The target is a DUF1934 domain-containing protein from Oscillospiraceae, possibly a single domain of it.

Target sequence: MSKDVMIRIKGVYTVENDQTTAELFTKGKMYKKNNHTYLTYEETETTGYEGCTTTLKIEDQGRVTMMRRGSTSSHLVLQPGIRNIGRYTVYGSPMEIGVFAENLEWKLTDDSASLHMAYTLDMNSVLMSENELFIDVSQVEDSHPHS

Starting minibinder, 80 residues: MNYKEKLDLVLEIKEKAKAHKGHVKGKTRTMSFLIRLAKSMREEMLEAGNLEEAEYVKKLIEELESLKAEYEEKYRKMIQ

The two are predicted to dock like this:
Amino acid sequence: MSKDVMIRIKGVYTVENDQTTAELFTKGKMYKKNNHTYLTYEETETTGYEGCTTTLKIEDQGRVTMMRRGSTSSHLVLQPGIRNIGRYTVYGSPMEIGVFAENLEWKLTDDSASLHMAYTLDMNSVLMSENELFIDVSQVEDSHPHS
Amino acid sequence: MNYKEKLDLVLEIKEKAKAHKGHVKGKTRTMSFLIRLAKSMREEMLEAGNLEEAEYVKKLIEELESLKAEYEEKYRKMIQ
Repeated sequence: MSKDVMIRIKGVYTVENDQTTAELFTKGKMYKKNNHTYLTYEETETTGYEGCTTTLKIEDQGRVTMMRRGSTSSHLVLQPGIRNIGRYTVYGSPMEIGVFAENLEWKLTDDSASLHMAYTLDMNSVLMSENELFIDVSQVEDSHPHS
Repeated sequence: MNYKEKLDLVLEIKEKAKAHKGHVKGKTRTMSFLIRLAKSMREEMLEAGNLEEAEYVKKLIEELESLKAEYEEKYRKMIQ
């Protein structure tokens, strides 16, 4: 069963010498399936991914899969200490991206979540970006039926 | 991926980004990725003695940097 939640995301992105931040506070959904927790939300122009839907799959064994669908698409598996190859598509042109998670931490309850993820992206072993995400999820307060 | 495939990818994504309406911050990020990839290609070309190819890619990098600067300026105006 999915729950309506409020999601606060702060991203800190470093490309070469340029660091940028993006913050998003938005409504999304949180649900469990096969003992995994899923968070899904819509991106905005502020994050640079307007029109994209992002889903985080959080697994018991210390793995997070980040999936994005839209004008930019990706499937990135974050596992601490392991470099995984992900597919990253920009304007329909696919490329292979290496993903290396330096730190993944989270706390989950039935109706809330707090996540910190630090990871790098590379292409052919050339560092493309260093990324840090802070995500806080709270359940939207239930209201009684009103119509 | 060989040099020709990497170069084709950079050129393809550059043209698609230019043609796409909107997504100014996303375009800036895309240009940064392409610049990083193109610089890496040029270093390999110089090490291999492929000087004509390295010069072509240098001009491509200058074009990508100009596009990035254009998109950065457009975004700054959007958020003022």

The site spans target strands bearing D18, M95, M123 and M128, a helical stretch at E45–T47, and loops bearing E16, E50 and Y91. All structures here are computed models, and all binding outcomes are predicted from them rather than measured. Every edit is to the binder, and the parent sequence is the best design so far.

## Mutant 1

Binder G26, in helix 2, grazes target G48 and Y91. What does G26L do?

Result: The modelled interface deteriorates. Leucine meets target Y91, but binder K16 and R29 lose hydrogen bonds, suggesting that its bulk displaces them.

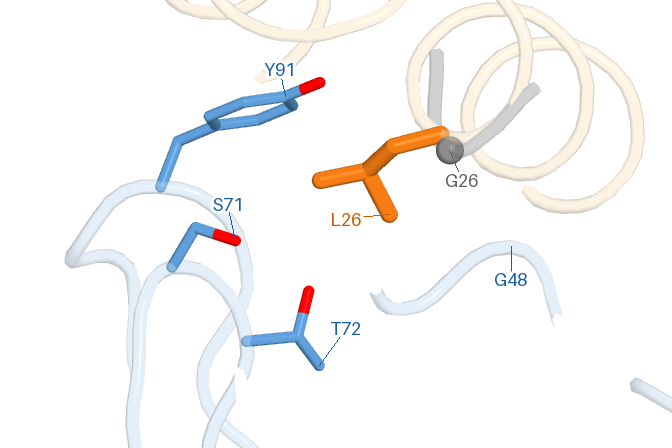
G26L near target G48 and Y91, with the old residue gray, the new orange and the target blue. Only one of the repeated predictions is pictured each time, with dashes for its possible hydrogen bonds; some don't hold up in repeat predictions, and the text doesn't count them.

## Mutant 2

Binder K16, in helix 1, hydrogen-bonds to target S93 and the Y91 backbone; binder V57 has no lasting contact. How does K16R/V57L fare?

Result: The modelled interface improves, and both edits are kept. Arginine bonds to the backbones of target Y91 and G92. Its multiple hydrogen-bond donors may suit this loop, though V57L could contribute.

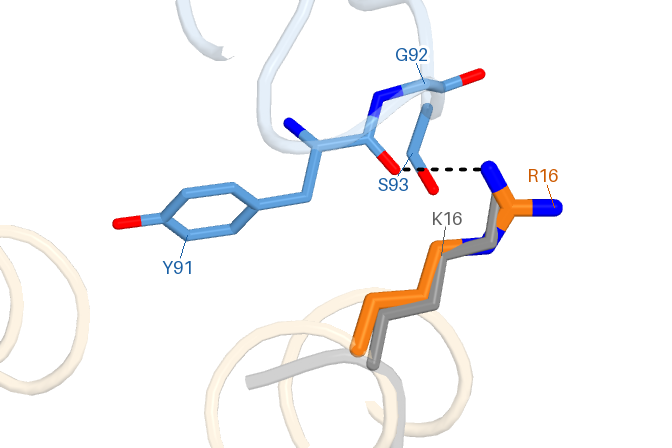
K16R beside target Y91, G92 and S93.

## Mutant 3

In helix 3, binder K68 brushes target D18, and binder Y75 brushes target E45 and T46. What follows K68R/Y75M?

Result: The modelled interface deteriorates sharply. Arginine forms a salt bridge with target D18, while methionine makes no stable contact. Losing the aromatic ring may matter, but neither edit is tested alone.

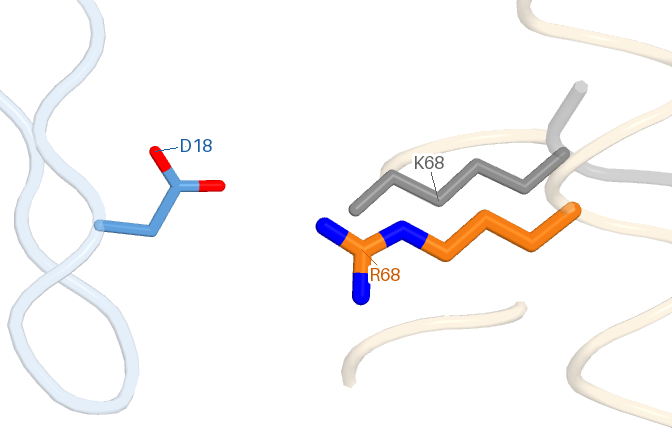
K68R beside target D18.

## Mutant 4

In helix 2, binder V24 lacks a steady partner, and F33 rests on target M128. What about V24T/F33W?

Result: This pair improves the modelled interface and joins the parent sequence. Threonine touches target E50, and tryptophan reaches target Y88, M95, I97, L121 and M128. The larger ring plausibly fills this hydrophobic patch better, although either edit could contribute.

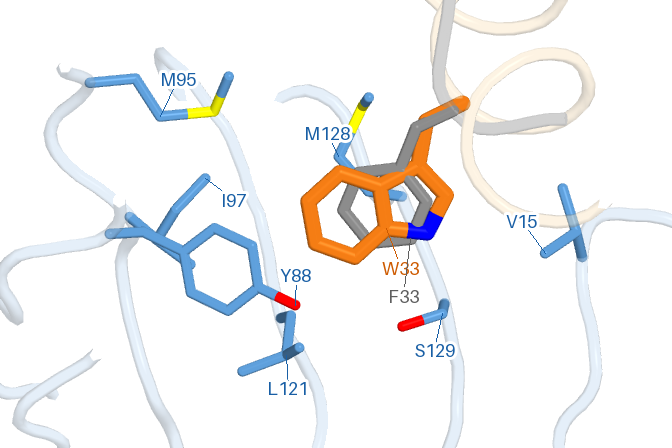
F33W among target Y88, M95, I97, L121 and M128.

## Mutant 5

Binder L9 lies against target M95 and M123; binder R29 contacts target Y49 and bonds to the T47 backbone. What does L9V/R29F do?

Result: The modelled interface deteriorates. Valine loses both methionines, probably being too short, and phenylalanine, unable to keep the hydrogen bond, shifts to target Y13 and V15.

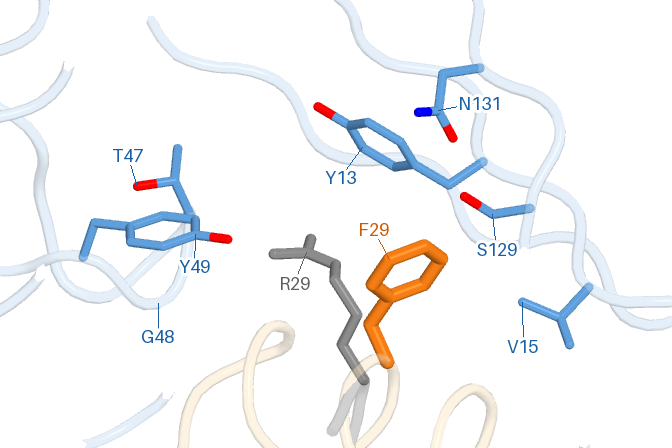
R29F near target Y13, V15, T47 and Y49.

## Mutant 6

Binder K25, in helix 2, hydrogen-bonds to the backbones of target T21 and T46. How does K25F fare?

Result: With phenylalanine, the modelled interface deteriorates. The ring settles against target T20, T47 and G48, which apparently cannot compensate for lysine's lost bonds.

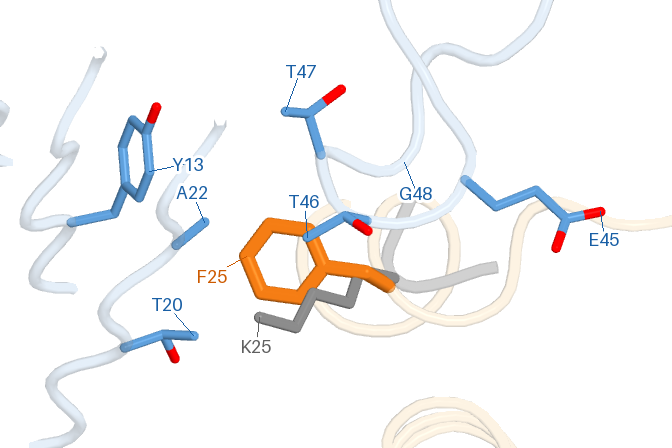
K25F near target T20, T46, T47 and G48.

## Mutant 7

Binder R16 bonds to the target backbone at Y91 and G92; binder I79 has no persistent contact. What follows R16E/I79K?

Result: The modelled interface deteriorates. Glutamate still touches target Y91 but cannot donate those hydrogen bonds, a likely cost. The new lysine finds no partner.

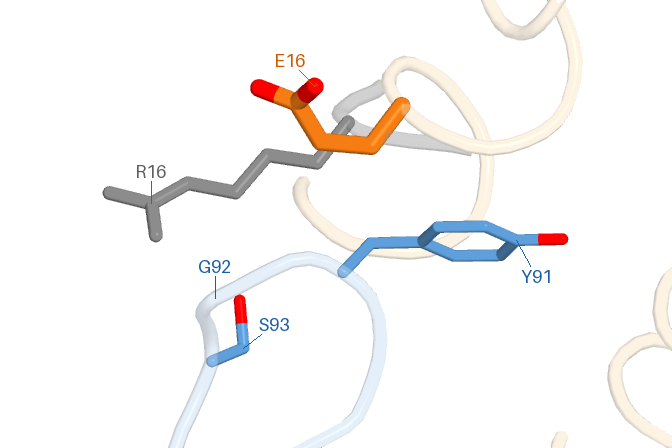
R16E beside target Y91, G92 and S93.

## Mutant 8

Binder K27 grazes target Y91. Binder R36 forms a salt bridge with target E16, touches V126 and bonds to the L127 backbone. What about K27W/R36V?

Result: The modelled interface deteriorates. Valine retains only packing with target E16. Tryptophan meets target Y91 while binder A17 and H20 lose it, so crowding or the lost polar contacts could be responsible.

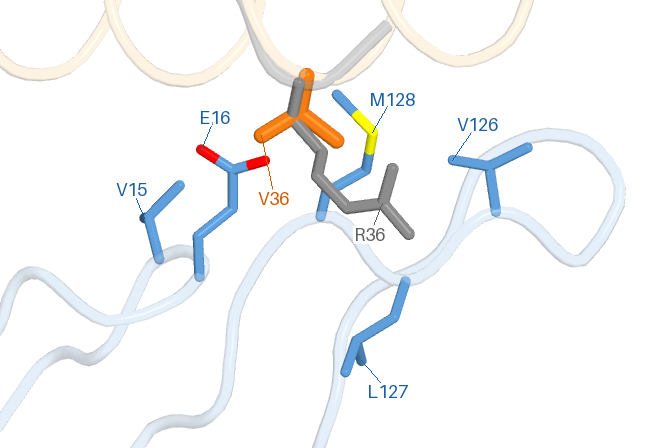
R36V near target E16, V126 and L127.

## Mutant 9

Binder loop residue H20 leans on target Y91, and binder K68 forms a salt bridge with target D18. What does H20W/K68H do?

Result: A large deterioration of the modelled interface follows. Tryptophan keeps the Y91 contact, but the shorter, mostly neutral histidine loses the bridge, and binder K25 loses two hydrogen bonds. These polar losses may explain the drop.

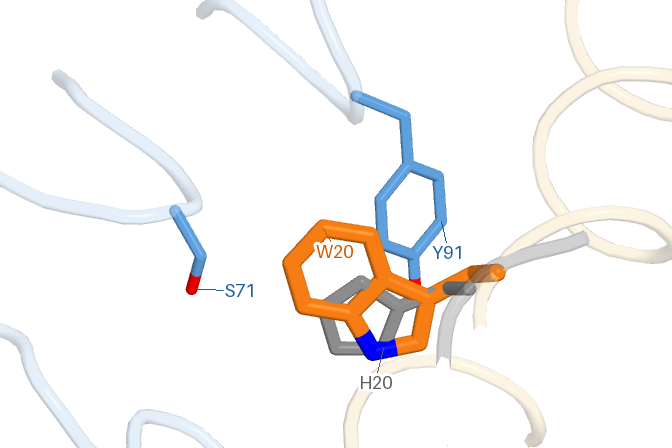
H20W beside target S71 and Y91.

## Mutant 10

Neither binder H23, in a loop, nor E72, in helix 3, consistently touches the target. How does H23G/E72K fare?

Result: The modelled interface improves, and both edits carry forward. The glycine backbone bonds to target E50, and those of binder T24 and K25 to target E45. Glycine's flexibility may permit this fit, while lysine may complement the acidic site.

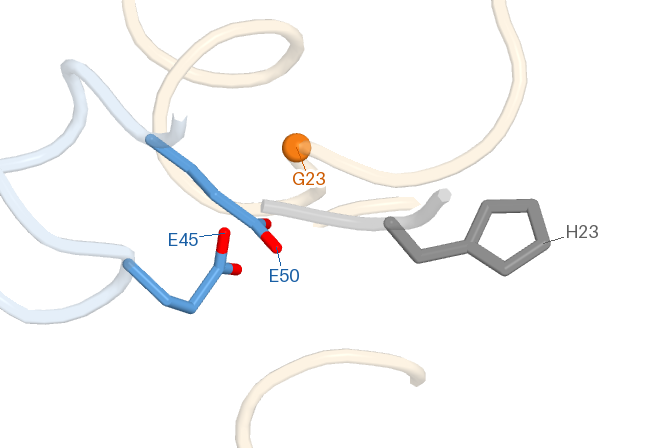
H23G near target E45 and E50, with the old binder laid onto the new pose.

## Mutant 11

In helix 1, binder E12 hydrogen-bonds to target S93, and binder A17 sits against target Y91. What follows E12Y/A17M?

Result: The modelled interface deteriorates greatly. Tyrosine only skims target Y91 and S93. Methionine still touches Y91, but binder R16 loses its bond there, suggesting that added bulk unseats the helix.

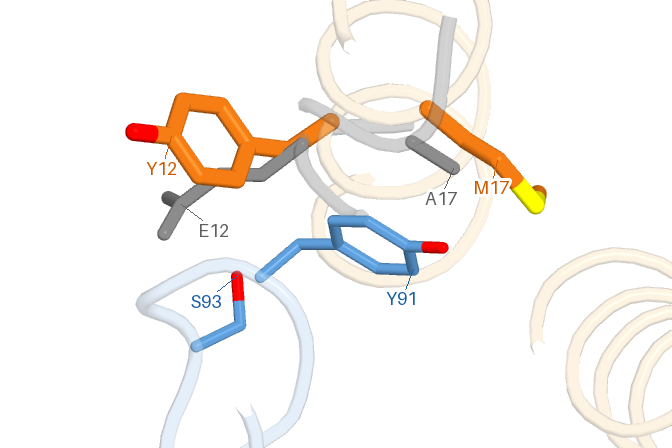
E12Y/A17M beside target Y91 and S93.

## Mutant 12

Binder R36 now touches target E16 and V126 and bonds to the L127 backbone, without a salt bridge. What does R36V do alone?

Result: The modelled interface improves, and valine stays. It contacts target E16, and binder I13 gains target M95, though these contacts do not clearly explain the gain. This casts suspicion on K27W in mutant 8, but the parent sequence has since changed.

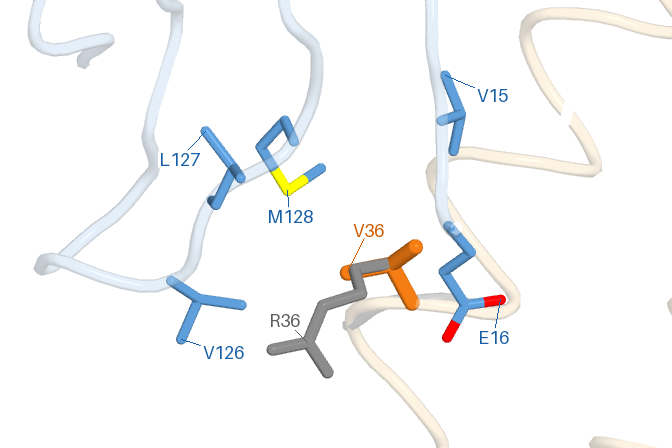
R36V near target E16, V126 and L127.

## Mutant 13

Binder L9 contacts target M95 and M123, and the binder's G23 backbone bonds to target E50. What about L9I/G23A?

Result: The modelled interface deteriorates. Isoleucine keeps only target M123, and alanine loses the bond. Leucine's shape, glycine's flexibility or both probably matter.

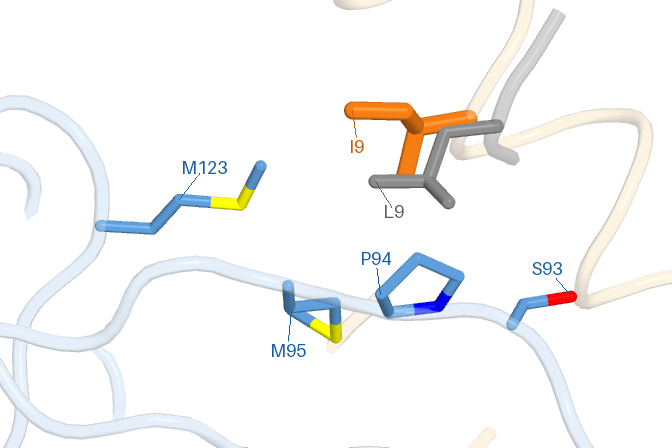
L9I near target M95 and M123.

## Mutant 14

Binder A17 touches target Y91, and binder L37 touches target M123 and M128. How does A17L/L37V fare?

Result: The modelled interface deteriorates. Both positions keep their partners, but binder W33 loses target M95 and I97, so the size changes may disturb nearby packing.

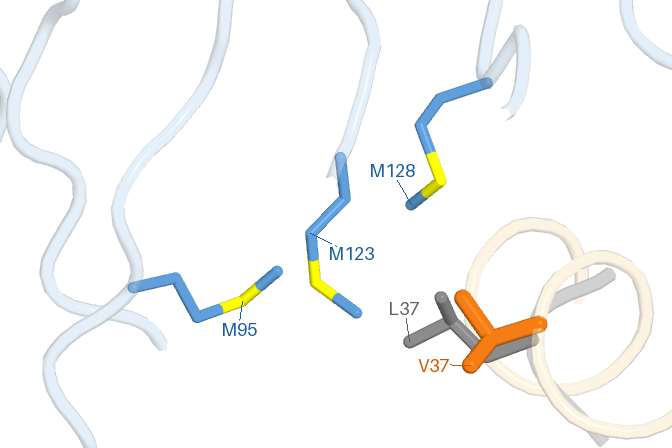
L37V near target M95, M123 and M128.

## Mutant 15

Binder I13 nestles against target V90, S93 and M95; binder K25 bonds to target E45 and T46. What follows I13V/K25G?

Result: Here the modelled interface deteriorates. Both smaller residues make only glancing contact, presumably for lack of reach.

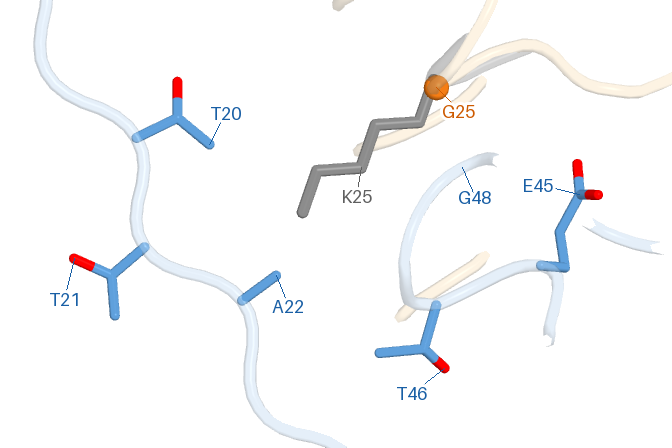
K25G near target E45, T46 and G48.

## Mutant 16

Binder K25 bonds to target E45 and T46, and binder Y75 rests on that same glutamate. What does K25P/Y75I do?

Result: The modelled interface deteriorates. Proline touches target E45 but lacks the backbone NH to bond to it, and isoleucine falls out of contact. Either loss could be responsible.

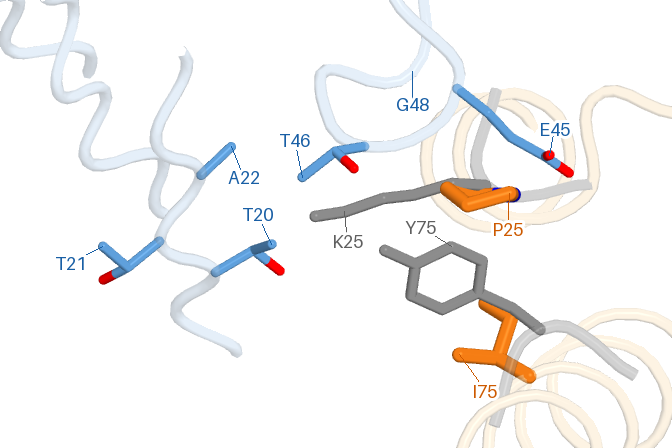
K25P/Y75I near target E45, T46 and G48.

## What the target wants

Mutant 12 is the overall best, carrying K16R/H23G/V24T/F33W/R36V/V57L/E72K. Its interface is confidently predicted and greatly improved over the start.

Final sequence: MNYKEKLDLVLEIKERAKAHKGGTKGKTRTMSWLIVLAKSMREEMLEAGNLEEAEYLKKLIEELESLKAEYKEKYRKMIQ

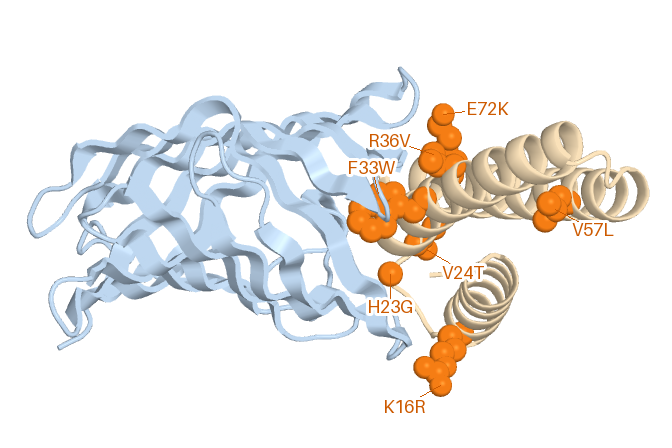
The final complex, with the target pale blue, the binder pale orange and changed side chains as orange spheres.

The predictions favor a hydrophobic center, with a large aromatic at binder position 33 and aliphatic L9, I13 and L37 covering the patch around target M95, M123 and M128. Around it, they favor hydrogen-bonding binder side chains: E12 and R16 at target Y91–S93, and K25 at the target T46 backbone. The preferred binder also has flexible G23 near target E50, compact V36, positive K68 opposite target D18, and aromatic Y75 against target E45.

The models disfavor extra bulk around target Y91, shortened hydrophobic side chains, and replacements that give up hydrogen bonds to the target backbone at binder positions 16, 25 and 29. Most of these preferences come from paired edits, so individual contributions remain inferences.